Q: What surface of the target does this binder cover?

A: The antibody Fv lies across strands and loops of a NirD/YgiW/YdeI family stress tolerance protein from an uncultured Desulfovibrio species, covering exposed backbone, charged side chains and a hydrophobic patch beside a short helix. All structures and binding changes here are computed, not measured.

Q: Here is the target: MTTCSLTGHLTSHEHRNRYVFEAGGGQMIVDIPPHVFGQTDVRPEQTIRITGEIGGKRHPDRQDPHLRVRYIEVLP

And the starting binder: VH: QVQLKESGPGLVAPSQSLSITCTVSGFSLTSYGVNWVRQPPGKGLEWLGMIESSGSTSYNSALKSRLSISKDNSKSQVFLKMNSLHTDDTARYYCARNHLSGMEYWGQGTTLTVSS VL: DIQMTQSPASLSASVGETVTITCRASGNVDGKLAWYQQKQGKSPQLLVYYANRLADGVPSRFSGSGSGTQYSLKINSLQPEDFGSYYCQHYSDDYYTFGGGTKLEIK

In silico complex, binder last:
Amino acid sequence: MTTCSLTGHLTSHEHRNRYVFEAGGGQMIVDIPPHVFGQTDVRPEQTIRITGEIGGKRHPDRQDPHLRVRYIEVLP
Amino acid sequence: QVQLKESGPGLVAPSQSLSITCTVSGFSLTSYGVNWVRQPPGKGLEWLGMIESSGSTSYNSALKSRLSISKDNSKSQVFLKMNSLHTDDTARYYCARNHLSGMEYWGQGTTLTVSS
Amino acid sequence: DIQMTQSPASLSASVGETVTITCRASGNVDGKLAWYQQKQGKSPQLLVYYANRLADGVPSRFSGSGSGTQYSLKINSLQPEDFGSYYCQHYSDDYYTFGGGTKLEIK
Repeated sequence: MTTCSLTGHLTSHEHRNRYVFEAGGGQMIVDIPPHVFGQTDVRPEQTIRITGEIGGKRHPDRQDPHLRVRYIEVLP
Repeated sequence: QVQLKESGPGLVAPSQSLSITCTVSGFSLTSYGVNWVRQPPGKGLEWLGMIESSGSTSYNSALKSRLSISKDNSKSQVFLKMNSLHTDDTARYYCARNHLSGMEYWGQGTTLTVSS
Repeated sequence: DIQMTQSPASLSASVGETVTITCRASGNVDGKLAWYQQKQGKSPQLLVYYANRLADGVPSRFSGSGSGTQYSLKINSLQPEDFGSYYCQHYSDDYYTFGGGTKLEIK
């Protein structure tokens, strides 16, 4: 399991626990469990640091990696 | 500035199909999902469906067999199609941008009247 | 599908009063619940997201609360501009559902 930290912001909720995260001019889908999202008061357009584990789809082509978020830190 | 604007036919006969276009500006359809919501005259809000930033769609289960949502990211347009219209489909139709939790930006809506 | 039961359907109150509107979900929505205000002739406006987080520009006299299947919107010190309709909406699954609405009339 690779632990990774990224800095950016959330834009859109997709479905279930999936969110669009934008960083460094790119975007990715991240998985934020309700327990994690509910403990941190994340607002639209706030810069946040997310820390979690890199996970890919369990699909042969591995086209959509996503981060499974364990912690959110709101940055000043 | 974030804006959404619906445009549609206004008046349609029963059994025909509805096509409404939501034109967006100030954001990318690759970054935000868009919802469709309708409101019959004097009644409450009814969620119809959404298209996610990825292009995946979800629909109101009661209307699913008649609904289709699609988009063209390069034209900043989201499309709602509804088949087999009946007078109960008379309503104001809104598109709204998805948010972390809910719909923060709404179009002004467009009125559809289904009448012979 | 998770259904939302919103109550009351209508409510009359005086300026300065405190009112509470409730929504009950048929299943756990994990705090993924929003509240909207709609003034007559206008598009809905987001008031509260994720059960208790105020949207930008929403006065602090509005507050959301709840967890699991039970949620409330409270309006303290009601003002004349608060009349209109209010809707809850969950987004906890692949489907979103609005409550039936509450029409708030100022006495």

How are residues labelled?

A: HC and LC mark the binder's heavy and light chains, and all other residues are the target's. Numbering is sequential along each chain, not by an antibody scheme.

Q: The first mutant has threonine in place of HC Ser53, which hydrogen-bonds to Glu14, and tryptophan in place of LC Tyr96, which hydrogen-bonds to His13. How does that alter recognition?

A: Predicted recognition improves, and this becomes the working design. Threonine keeps the Glu14 bonds and nestles against Glu14 and Val20, while tryptophan gives up its bond and only grazes His13 and Glu14. Threonine's extra methyl may improve the fit, but neither edit is tested alone.

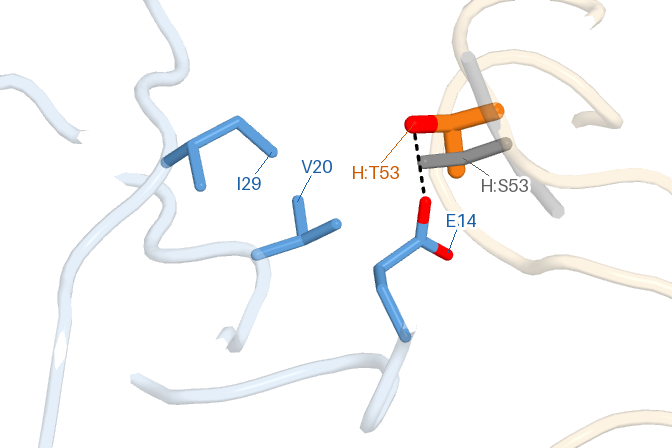
Threonine (orange) in place of HC Ser53 (gray), with target Glu14, Val20 and Ile29 in blue. Only one of the repeated predictions is pictured each time, with dashes for its possible hydrogen bonds; a bond that most other predictions lack is treated as absent in the text.

Q: HC Gly33 bonds through its backbone to Ser12, and LC Tyr91 now rests on His13. Does asparagine in place of HC Gly33, with arginine in place of LC Tyr91, compromise recognition?

A: Yes, severely in the prediction, so both are dropped. The Ser12 bond survives and arginine reaches the backbone of His13 and Glu14, but HC Asn98 loses His13, and HC Glu52 and HC Ser58 lose Arg62. Either edit might disturb the neighbouring contacts.

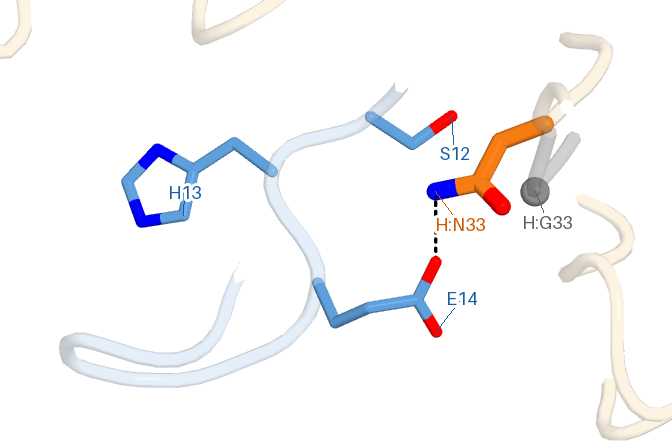
Asparagine in place of HC Gly33, beside target Ser12, His13 and Glu14.

Q: HC Asn98 hydrogen-bonds to the His13 backbone, while LC Tyr49 bonds to and leans on Arg43. With aspartate in place of each, can the mutant out-bind the working design?

A: No, it is predicted to fall far short. No reliable bound arrangement emerges, so new contacts are unknown. Burying a charge near backbone, or removing the ring beside Arg43, could be responsible.

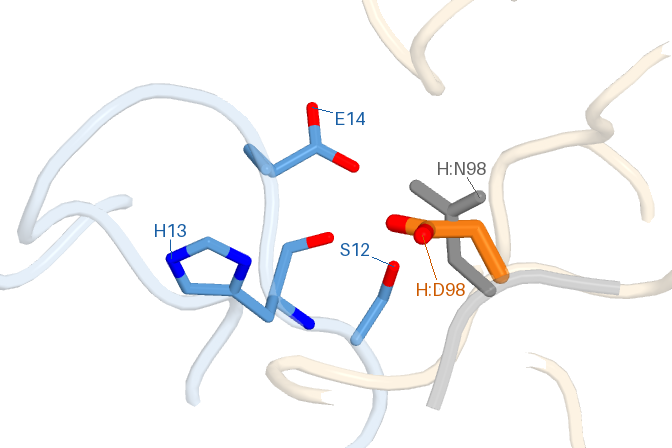
Aspartate in place of HC Asn98, overlaid on the working design's pose, with target Ser12, His13 and Glu14.

Q: What's the verdict on tyrosine in place of HC Ser54, a CDR-H2 residue that just brushes Glu14 and Gln63?

A: Neutral. Predicted binding is about the same, so serine stays. The ring settles against Ile29 and Gln63, but that added contact apparently brings little net benefit.

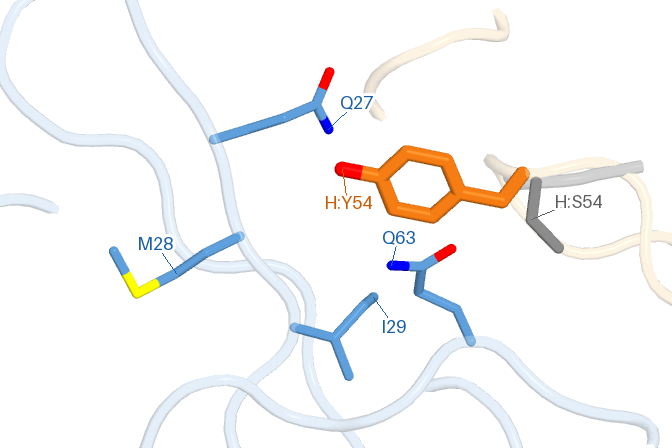
Tyrosine in place of HC Ser54, near target Gln27, Met28, Ile29 and Gln63.

Q: HC Ser101, in CDR-H3, makes no lasting target contact. Should glycine in its place be avoided?

A: No, it boosts predicted binding and joins the working design. Glycine only skims His13, while HC Ser31 regains a hydrogen bond to Gln27 and HC Glu52 gains contact with His15. Removing the side chain may relieve crowding or let the loop adopt a better shape.

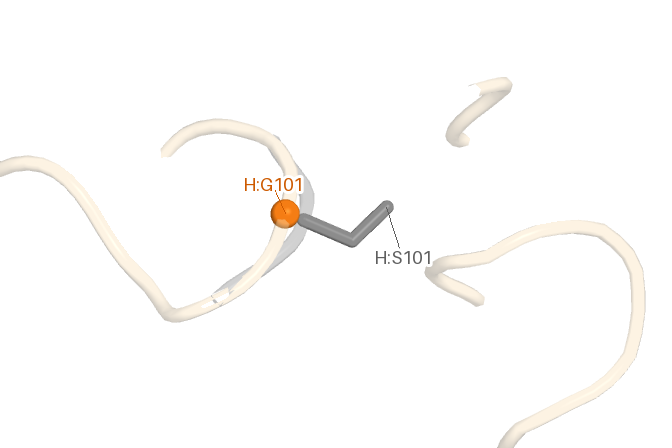
Glycine in place of HC Ser101, with no target residue close enough to draw.

Q: LC Lys32 hydrogen-bonds to Asn17 and the Arg16 backbone. How does leucine in its place alter recognition?

A: Modelled recognition is essentially unchanged, and lysine stays. Leucine trades those bonds for contact with Pro34, and HC Ser31 loses Gln27. The hydrophobic gain may offset the polar losses.

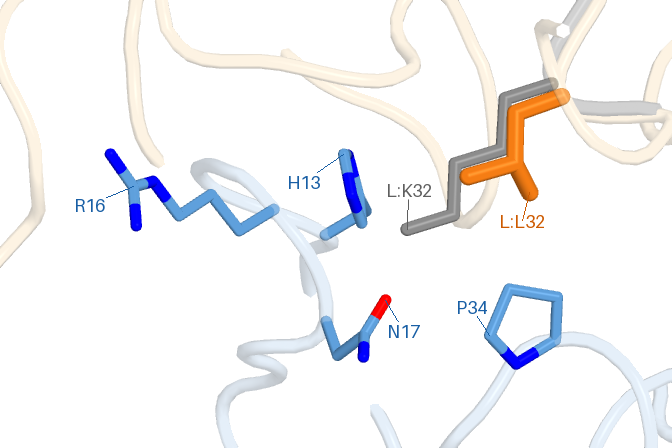
Leucine in place of LC Lys32, with target His13, Arg16, Asn17 and Pro34.

Q: Does threonine in place of LC Tyr91, the CDR-L3 ring against His13, compromise recognition?

A: No, predicted recognition is about the same, and the edit is not kept. Threonine hardly reaches His13, but LC Trp96 now presses on His13 and Glu14, perhaps compensating.

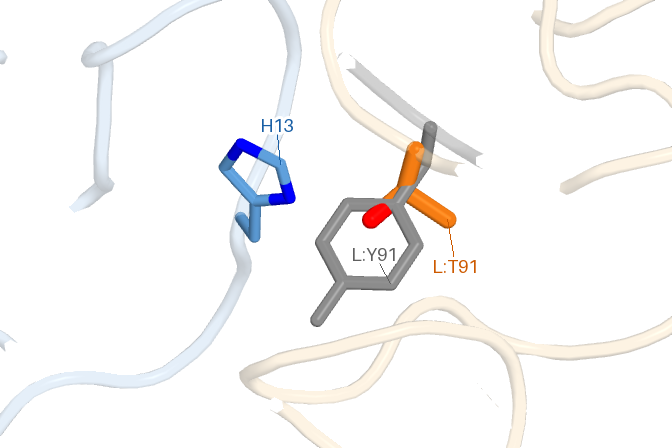
Threonine in place of LC Tyr91, beside target His13.

Q: Suppose that same edit beside His13 comes with asparagine in place of LC Gly31, which has no steady target contact. Can this mutant out-bind the working design?

A: No, the prediction is a tie, so neither is adopted. Asparagine finds no lasting partner, and LC Trp96 again seems to cover for the missing ring.

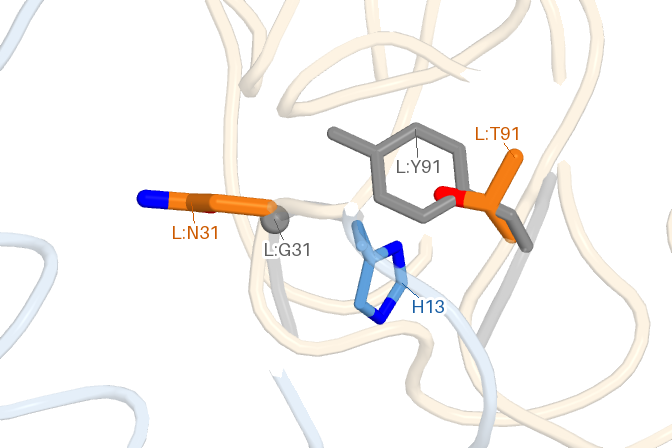
Threonine in place of LC Tyr91 and asparagine in place of LC Gly31, with target His13.

Q: HC Gly33 and LC Leu54 bond through their backbones to Ser12 and Arg43, respectively. What's the verdict on isoleucine in place of each?

A: Unfavourable, with weaker predicted binding, so both are discarded. The backbone bonds persist and HC Ile33 meets Glu14, but HC Met50 loses Glu14, HC Glu52 loses its packing with His15, and HC Ser31 loses Gln27. A side chain at HC position 33 may crowd its neighbours, which would also fit the asparagine mutant, though both carry a second edit.

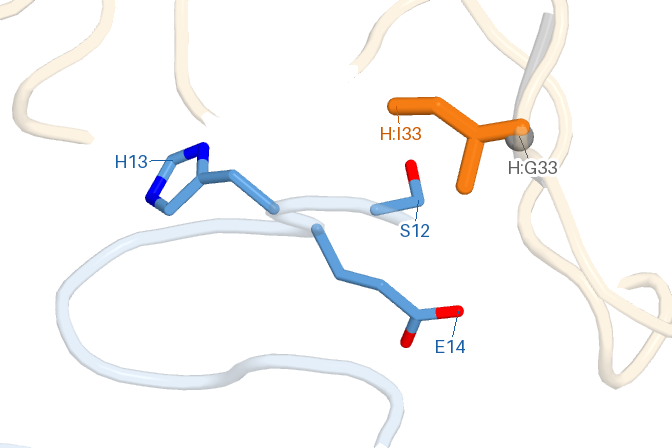
Isoleucine in place of HC Gly33, beside target Ser12, His13 and Glu14.

Q: LC Asp56 sits near the like-charged Glu45. Should glutamate in its place be avoided, when paired with leucine in place of LC Tyr91 against His13?

A: Not necessarily; the pair is computed to be neutral, and the working design stands. Glutamate leaves the like charges close together. Leucine only grazes His13, with LC Trp96 apparently filling in once more.

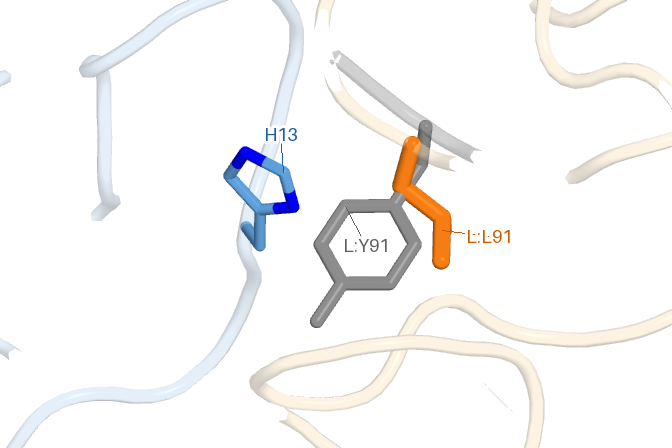
Leucine in place of LC Tyr91, beside target His13.

Q: HC Tyr32 lies against Thr11 and Ser12, and HC Leu100 against Leu10, Arg43 and Pro44. How does serine in place of HC Tyr32, with asparagine in place of HC Leu100, alter recognition?

A: Predicted recognition worsens sharply, and neither is kept. The modelled complex is too uncertain to show contacts. Both edits replace a packing surface with a small polar group, a plausible cause, though their shares cannot be separated.

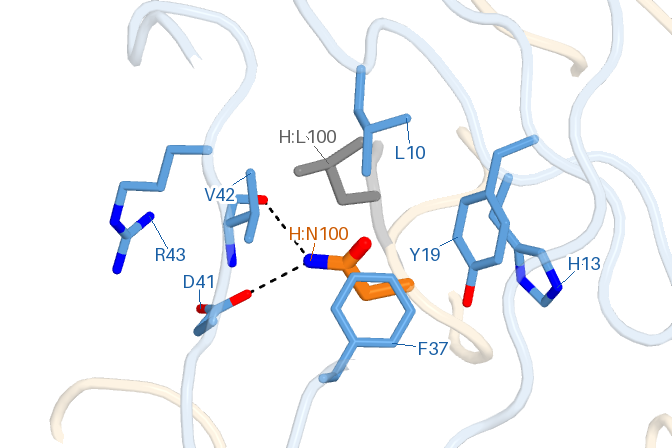
Asparagine in place of HC Leu100, with target residues including Leu10, Phe37, Val42 and Arg43.

Q: Does tyrosine alone in place of HC Leu100, at that same Leu10, Arg43 and Pro44 patch, compromise recognition?

A: Yes, predicted recognition suffers greatly, so leucine stays. Tyrosine adds contact with His13, Tyr19, Phe37 and Val42, and bonds to the backbone of Val42 and Arg43. Yet HC Tyr32, HC Met50 and HC Glu52 lose packing against Ser12, Glu14 and His15, respectively. The bigger ring may gain its contacts by prying the neighbouring surface away.

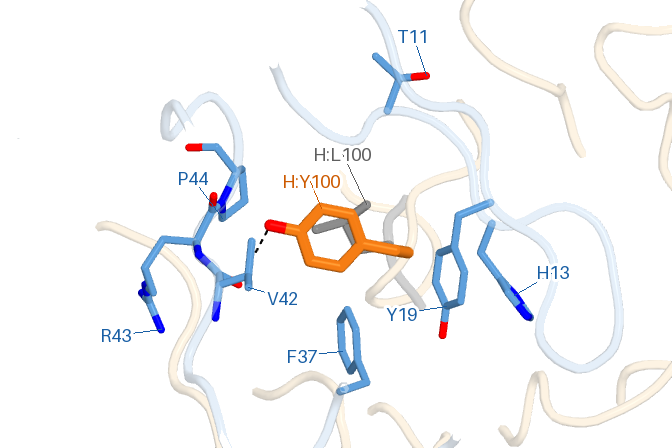
Tyrosine in place of HC Leu100, with target residues including Tyr19, Phe37, Val42 and Arg43.

Q: HC Glu52 lies against His15 and the like-charged Glu14, hydrogen-bonding to His15. LC Tyr49, in the framework, bonds to Arg43. Can a mutant with asparagine in place of HC Glu52 and methionine in place of LC Tyr49 out-bind the working design?

A: No, its predicted binding falls far short. Asparagine removes the repulsion and bonds to Glu14 but abandons His15, while methionine has no steady hold on the target. Those losses, with others along the heavy chain, probably outweigh the charge relief.

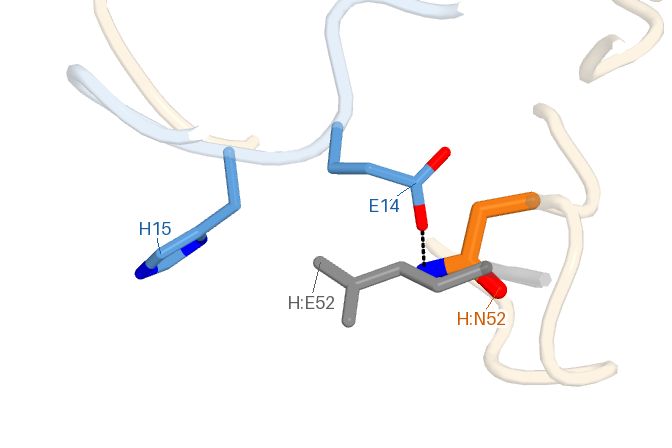
Asparagine in place of HC Glu52, beside target Glu14 and His15.

Q: HC Ser31 hydrogen-bonds to Thr11, Glu22 and Gln27, and LC Asp30 touches Pro34. What's the verdict on glutamine in place of HC Ser31 with leucine in place of LC Asp30?

A: Neutral in predicted binding, so neither carries forward. Glutamine keeps the Thr11 and Glu22 bonds and leans on Glu22 but loses Gln27. Leucine still meets Pro34. It looks like an even exchange.

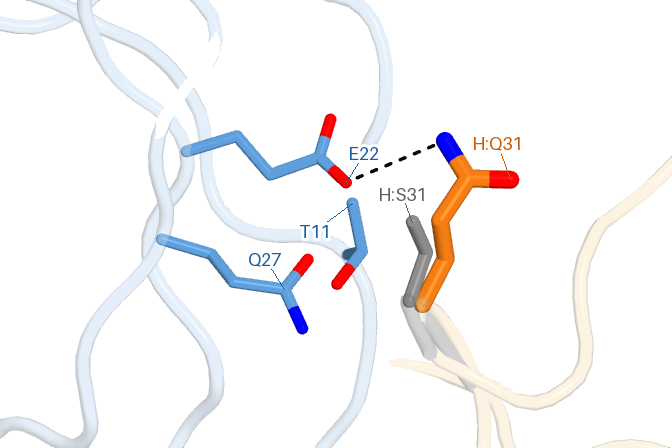
Glutamine in place of HC Ser31, with target Thr11, Glu22 and Gln27.

Q: Should asparagine alone in place of LC Gly31, the CDR-L1 residue without a steady target partner, be avoided?

A: Not necessarily; it is predicted to be neutral, and glycine stays. Asparagine makes no lasting contact either, which probably explains why.

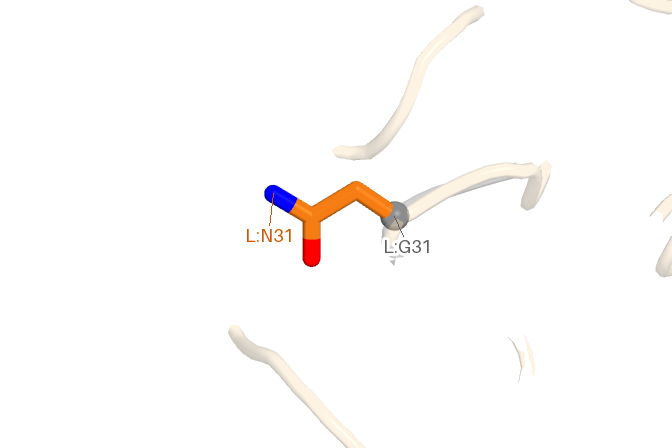
Asparagine in place of LC Gly31, with no target residue near enough to show.

Q: Which design comes out best overall?

A: The one with threonine in place of HC Ser53, glycine in place of HC Ser101 and tryptophan in place of LC Tyr96. It is predicted to bind far better than the start, with a confidently modelled interface.

Its sequence is: VH: QVQLKESGPGLVAPSQSLSITCTVSGFSLTSYGVNWVRQPPGKGLEWLGMIETSGSTSYNSALKSRLSISKDNSKSQVFLKMNSLHTDDTARYYCARNHLGGMEYWGQGTTLTVSS VL: DIQMTQSPASLSASVGETVTITCRASGNVDGKLAWYQQKQGKSPQLLVYYANRLADGVPSRFSGSGSGTQYSLKINSLQPEDFGSYYCQHYSDDYWTFGGGTKLEIK

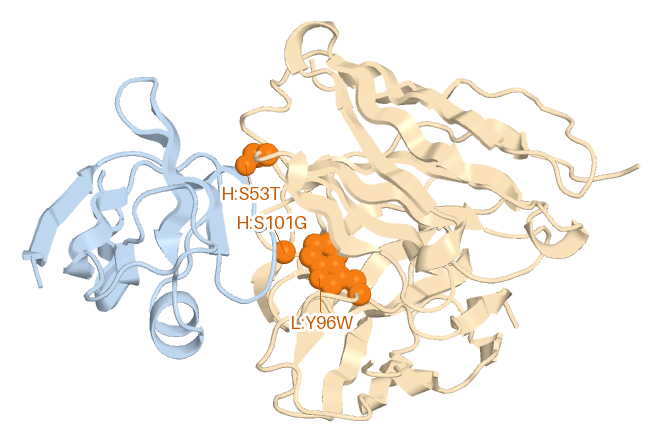
The whole final complex, with the target pale blue, the binder pale orange and the changed side chains as orange spheres.

Q: So what does this target want from a binder?

A: The predictions favour a close heavy-chain fit from Thr11 to His15. The backbones of HC Ser31, HC Gly33, HC Thr53 and HC His99 hydrogen-bond to that stretch, supported by the HC Tyr32 ring and the polar side chains of HC Glu52 and HC Asn98. Alongside, they favour a medium-sized hydrophobe, HC Leu100, followed by glycine.

On the light chain, the modelled interface uses LC Tyr49 at Arg43, the LC Tyr50 ring at Phe37 and Gly38, and salt bridges from LC Arg53 to Asp41 and LC Asp94 to Arg16, though no mutant tests the last three. LC Gly31, LC Lys32 and HC Ser54 tolerate the edits tried, and LC Tyr91 accepts smaller uncharged residues.

The predictions argue against tyrosine at HC position 100. Less certainly, because the edits come in pairs, they discourage bulk at HC position 33, small polar replacements for HC Tyr32 and HC Leu100, new charges beside His13, and giving up HC Glu52 or LC Tyr49. Overall, they favour preserving the neighbouring fit over adding contacts at a single residue.